# Reading a nanobody interface with a halobacterial flagella cluster protein

The starting design is a 119-residue nanobody that lies along a short helix and the following strand of its target, a flagella cluster protein from Halobacteria (possibly one domain of it).

Target sequence: MDIDTEELRASLTPREENEAIKSYQNTVSVACPACGEPFDDLVVCKQNPTSLDLSKRLDLCVGVDDDKAYIFTHS

Starting nanobody: EVQLVESGGGVVQPGGSLRLSCAASGSTVENQVLAWYRQAPGKQRELVALILRSGTLASADSVKGRFTISRVNAKDTVYLQMNSLRPEDTALYYCYMLEKRGSIYSDYWGQGTLVTVSS

Predicted structure:
Amino acid sequence: MDIDTEELRASLTPREENEAIKSYQNTVSVACPACGEPFDDLVVCKQNPTSLDLSKRLDLCVGVDDDKAYIFTHS
Amino acid sequence: EVQLVESGGGVVQPGGSLRLSCAASGSTVENQVLAWYRQAPGKQRELVALILRSGTLASADSVKGRFTISRVNAKDTVYLQMNSLRPEDTALYYCYMLEKRGSIYSDYWGQGTLVTVSS
């Protein structure tokens, strides 16, 4: 990704963290770096590989930085 | 050691205004990410307003048009001007800085200042 991921993280509201992921909610309508539309949540994958259990279908934009996947969810 | 110390919290009536201050020591506020977060009892902490390193401002939809974040570099101080206050704005307000020194990032949090909006 061609953006400052530390600054991105600092512009979001932290939610869940465990050994596999850290998730954030976008409460300020930050634009998705991939598609330019506001995203709902950011999930940062802390493990490689990572398995995600999604309860519903979501549109996803995915970036990679420092060997971590950054997953931006859109509804 | 970097420290952030908030002040300016208090009790105010609905529709009133308050200005929160956050004094930084051990670092400068210039060209850093600066933010205000808040946490109401029984709720998760949420981002209220921020200044990016670029100077770009953003605020949560719930406070847009009512709250304004700013900084005065000469004082190493960050402010949150809160207007048209509502009871749901009652929370502990935290100052936050993401400091960048070269390639190293460090998170700093204040201890919080309480804002109570009630008649």

Numbering runs sequentially along each chain and follows no antibody scheme. The binder's Val33 in CDR1 and Leu50, Leu52 and Arg53 in CDR2 cover the target helix at Glu7 and Ser11. From CDR3, Tyr96, Leu98 and Tyr105 meet the target's Asp4, Glu6 and Ala10. Framework residues Tyr37, Gln44, Arg45 and Leu47 hydrogen-bond along the target from Ala10 to Arg15.

All structures and binding outcomes here are computational estimates, and none has been measured. Each variant carries replacements in the binder and is compared with the parent, the best design so far, which it succeeds only if predicted to bind more tightly.

## CDR3 and CDR2 around the helix

Problem. What does Leu98Phe/Tyr105Ser do in CDR3?

Solution. The variant is predicted to bind more weakly. In the parent, Leu98 rests on target Glu6 and Ala10, while Tyr105 lies against Asp4 and Glu6 and hydrogen-bonds to Asp4. The variant has no reliable placement, and the two replacements cannot be judged separately.

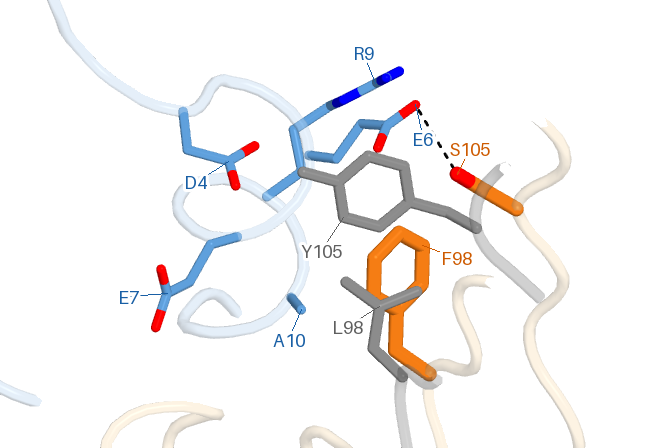
Leu98Phe/Tyr105Ser near target Asp4, Glu6 and Ala10, with old side chains gray, new ones orange and target residues blue. Only one of the repeated predictions is pictured each time, with dashes for its possible hydrogen bonds; the description keeps to bonds found in a majority of the models.

Problem. How does Ser59His/Asp107Glu, in CDR2 and CDR3, compare?

Solution. Predicted binding is essentially unchanged. Ser59 grazes target Val28, and histidine only brushes Thr27 and Val28. Neither acid at binder position 107 makes a lasting contact, so both sites appear peripheral.

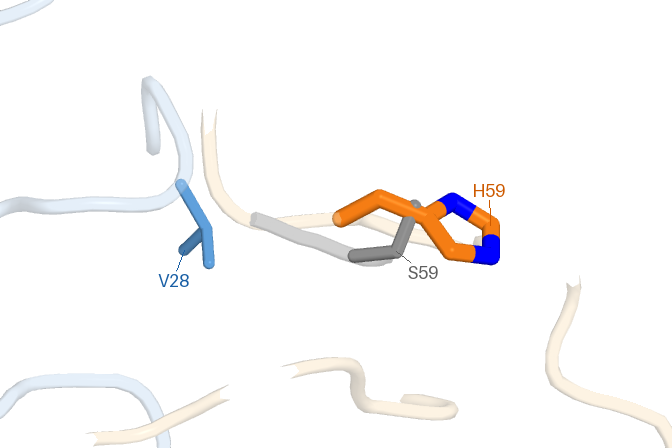
Ser59His beside target Val28.

Problem. What follows from Arg53His in CDR2?

Solution. Weaker binding is predicted. Arg53 lies against target Glu7 and makes a backbone hydrogen bond with it, whereas the histidine variant cannot be placed with confidence. Being shorter and mostly neutral, histidine may complement this acidic helix less well.

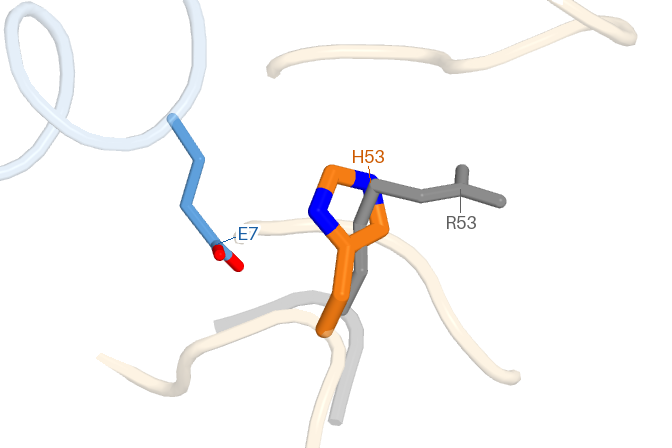
Arg53His beside target Glu7.

## CDR1 and its neighbouring loops

Problem. What is the effect of Val33Leu/Ser59Tyr, in CDR1 and CDR2?

Solution. This variant is predicted to bind more tightly and becomes the parent. Val33 reaches only target Glu7, but the longer leucine also covers Ala10. Tyr59 skims target Thr27 and Val28, much as serine skimmed Val28. Added nonpolar packing is a plausible explanation, though neither replacement is tested alone.

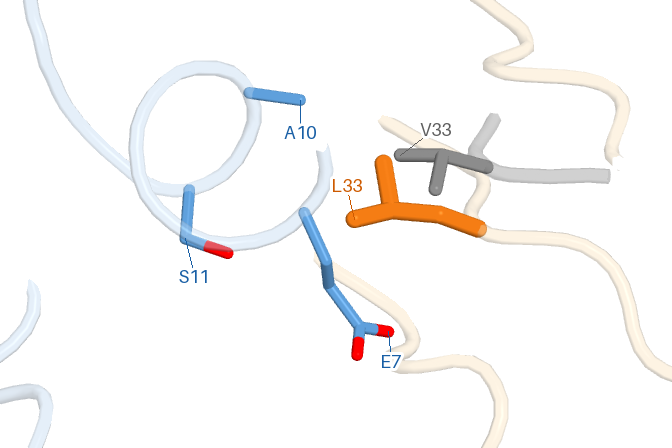
Val33Leu with target Glu7, Ala10 and Ser11.

Problem. How does Tyr59Arg fare in CDR2?

Solution. It is predicted to bind more weakly. Arginine keeps the faint contacts with target Thr27 and Val28, but elsewhere a salt bridge that the parent makes between binder Asp107 and target Arg9 disappears. The local contacts do not explain the decline.

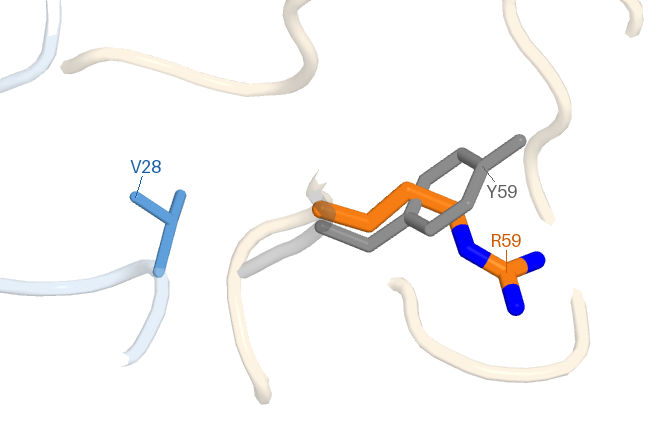
Tyr59Arg beside target Val28.

Problem. What happens with Leu98Trp in CDR3?

Solution. The variant is predicted to bind far more tightly and takes over as parent. Leucine covers target Glu6 and Ala10, and tryptophan adds Glu7. Its broad ring probably suits the surface formed by alanine's methyl group and the glutamates' carbon stems.

Other contacts shift too. Binder Leu33 now reaches target Ser11, and binder Lys100 forms a salt bridge with target Asp4. The gain comes despite the loss of Tyr96's packing on target Ala10, Tyr105's hydrogen bond to target Asp4 and Asp107's bridge to target Arg9.

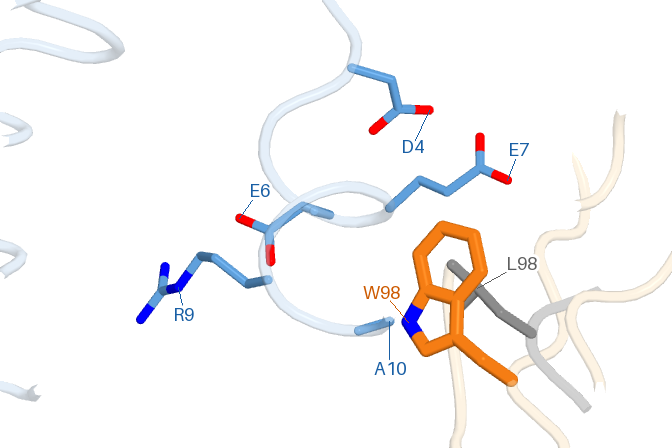
Leu98Trp among target Asp4, Glu6, Glu7, Arg9 and Ala10.

## Aromatic and charged side chains near the helix

Problem. What does Tyr96Asn do at the base of CDR3?

Solution. Much weaker binding is predicted, with no dependable arrangement of the complex. Tyr96 only grazes target Ala10 in the parent, too little to explain so large a drop. The ring may instead support the binder's own surface.

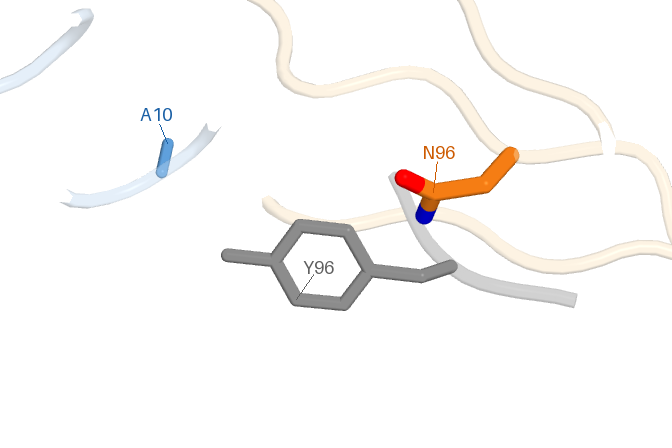
Tyr96Asn beside target Ala10.

Problem. How does Tyr105Trp in CDR3 compare?

Solution. It is predicted to bind about as tightly as the parent, which stays. Both rings lie on target Glu6, and the larger one finds no additional partner.

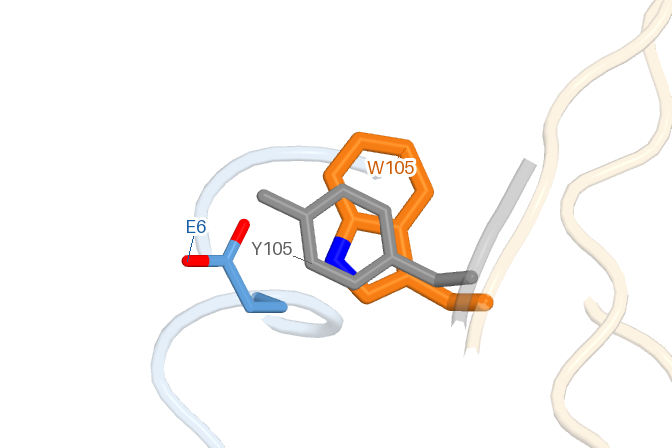
Tyr105Trp beside target Glu6.

Problem. What is the outcome of Arg53Gln in CDR2?

Solution. The variant is predicted to bind more weakly. Glutamine retains both the packing and the backbone hydrogen bond with target Glu7, so the contacts do not account for this. As with histidine, losing a positive charge near the target's acidic residues is a reasonable inference.

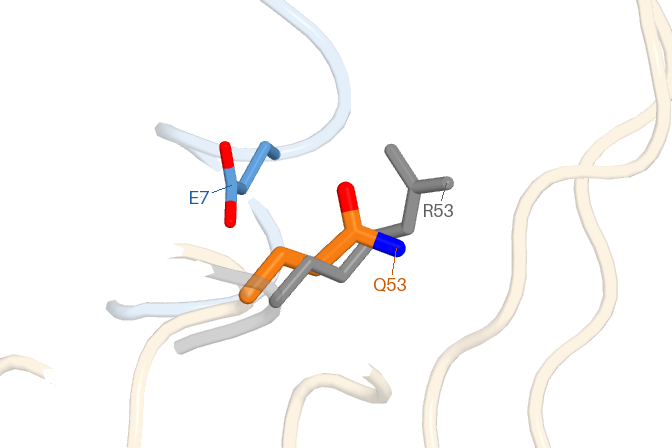
Arg53Gln beside target Glu7.

Problem. What comes of Leu33Phe/Tyr96Gly, in CDR1 and CDR3?

Solution. The pair is predicted to weaken binding. Phenylalanine covers target Glu7, Ala10 and Ser11 just as leucine does, while glycine gives up the light touch on Ala10. Binder Tyr105 regains its packing and hydrogen bond with target Asp4.

The framework loosens, however: Tyr37 loses its hydrogen bond to target Leu12, and Gln44's packing and Arg45's hydrogen bond with target Arg15 both go. Either replacement could be responsible.

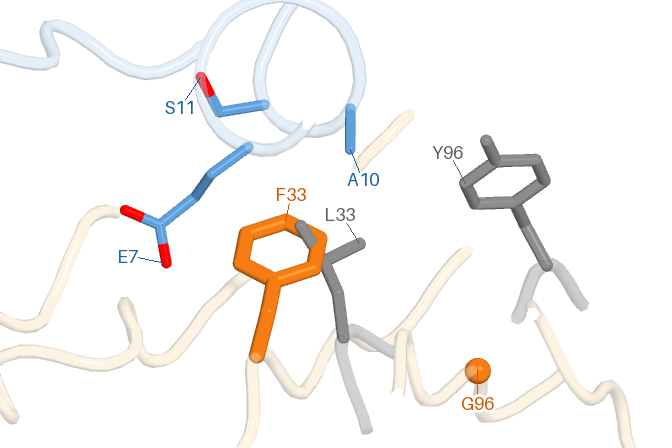
Leu33Phe/Tyr96Gly with target Glu7, Ala10 and Ser11.

Problem. How does Tyr59Phe/Tyr96Leu, in CDR2 and CDR3, fare?

Solution. It is predicted to bind far more weakly. The two tyrosines only brush target Val28 and Ala10, respectively, yet the variant has no trustworthy placement. The asparagine result casts suspicion on position 96, without isolating it here.

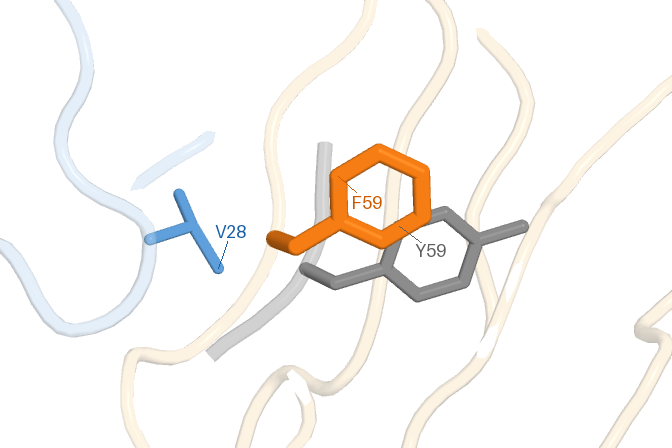
Tyr59Phe beside target Val28.

## The CDR2 face and the helix margins

Problem. What does Arg53Glu/Tyr59Gln do in CDR2?

Solution. The prediction is for much weaker binding. Arg53's contacts with target Glu7 and Tyr59's faint one with Val28 give way to an uncertain arrangement. Repulsion between the new glutamate and target Glu7 would fit the other results at position 53, though Gln59 may contribute.

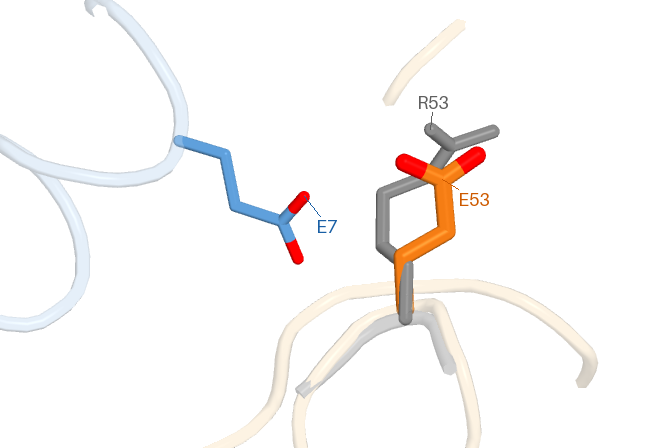
Arg53Glu beside target Glu7, with the variant laid onto the parent's pose.

Problem. What follows from Leu50Trp in CDR2?

Solution. This variant is predicted to bind far more weakly. Leu50 sits against target Ser11, and with tryptophan no convincing complex emerges. The site probably lacks room for a double ring.

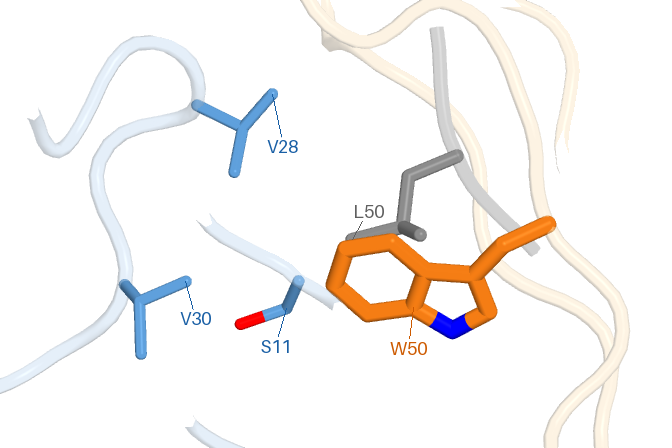
Leu50Trp with target Ser11, Val28 and Val30.

Problem. What is the effect of Leu33Val/Tyr105Thr, in CDR1 and CDR3?

Solution. Binding is predicted to weaken. Valine keeps target Glu7 but no longer reaches Ala10 or Ser11, and threonine merely brushes Glu6, where tyrosine packed. Both cover less of the helix, so either may carry the cost.

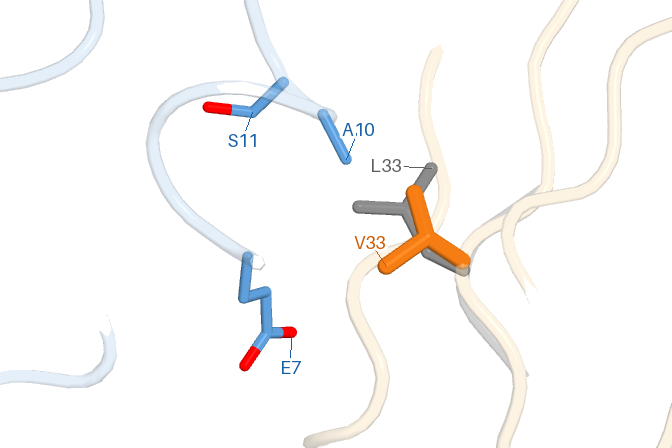
Leu33Val with target Glu7, Ala10 and Ser11.

Problem. How does Tyr59Met/Lys100Tyr, in CDR2 and CDR3, compare?

Solution. It is predicted to bind more weakly. Methionine grazes target Val28 as tyrosine does. Lys100's salt bridge with target Asp4 is exchanged for packing of Tyr100, and also Trp98, on target Ile3. The charge pair may be worth more than that packing, although Met59 could also matter.

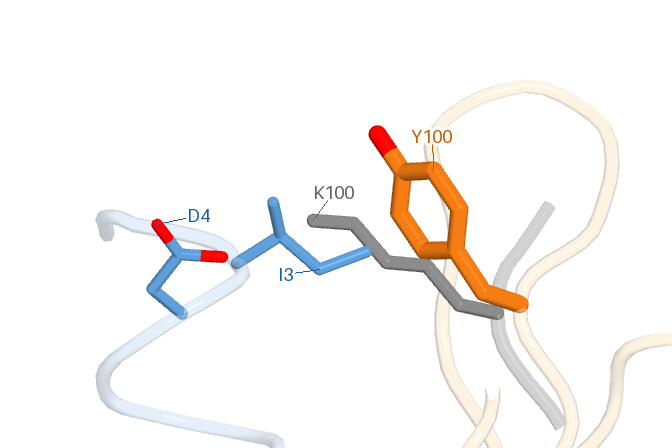
Lys100Tyr with target Ile3 and Asp4.

Problem. What happens with Leu52Gln in CDR2?

Solution. Tighter binding is predicted, and this variant becomes the parent. Leucine packs against target Glu7, whereas glutamine hydrogen-bonds to target Ser11. An amide that can pair with the serine probably suits this polar spot better than a hydrocarbon.

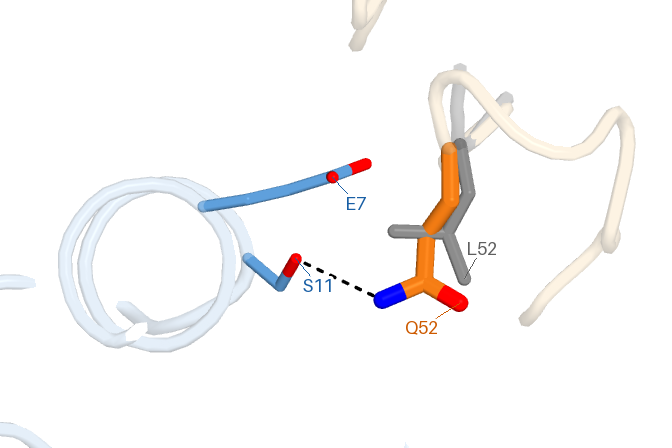
Leu52Gln with target Glu7 and Ser11.

Problem. What does Tyr59Ser/Tyr105Ser do, in CDR2 and CDR3?

Solution. Predicted binding is about the same, so the parent stays. Ser59 still grazes target Val28, and Ser105 only brushes Glu6, where tyrosine packed. Binder Lys100 gains a salt bridge with target Glu6, perhaps compensating, while binder Tyr37 stops packing on target Thr13. Neither replaced ring appears essential here, which hints that position 33 drives the earlier paired results involving it.

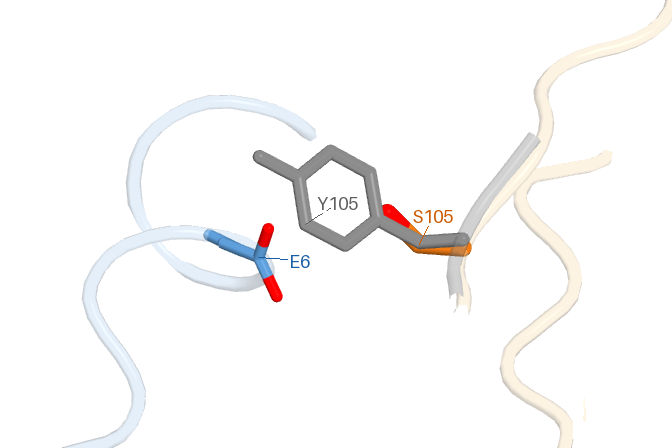
Tyr105Ser beside target Glu6.

## The whole interface

The best design carries Val33Leu/Leu52Gln/Ser59Tyr/Leu98Trp. It is predicted to bind far more tightly than the starting nanobody, with a confidently modelled interface.

Final nanobody: EVQLVESGGGVVQPGGSLRLSCAASGSTVENQLLAWYRQAPGKQRELVALIQRSGTLAYADSVKGRFTISRVNAKDTVYLQMNSLRPEDTALYYCYMWEKRGSIYSDYWGQGTLVTVSS

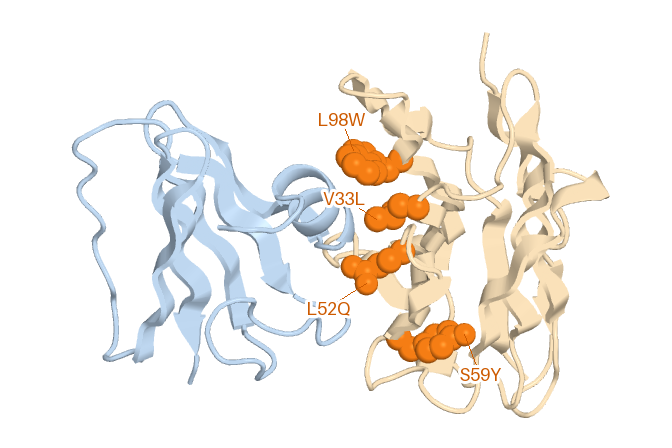
The final complex, with the target pale blue, the binder pale orange and side chains that differ from the start as orange spheres.

The predictions favor close coverage of the target helix. Tryptophan at binder position 98 spans target Glu6, Glu7 and Ala10, while leucines at 33 and 50 cover Ala10 and Ser11. Glutamine at 52 supplies a hydrogen bond to target Ser11. Positive charge appears to suit the acidic end, with binder Arg53 beside target Glu7 and binder Lys100 paired with target Asp4.

The binder's framework holds the stretch after the helix. Tyr37, Arg45 and Leu47 hydrogen-bond to target Leu12, Arg15 and Thr13, respectively, and Leu47 also reaches the Thr27 and Val28 loop. These positions are never varied, so their best side chains remain unknown.

Binder positions 59 and 105 allow some latitude, although arginine at 59 is disfavored. The predictions argue against tryptophan at 50, against giving up the positive charge at 53, and against replacing Tyr96, however little it touches the target.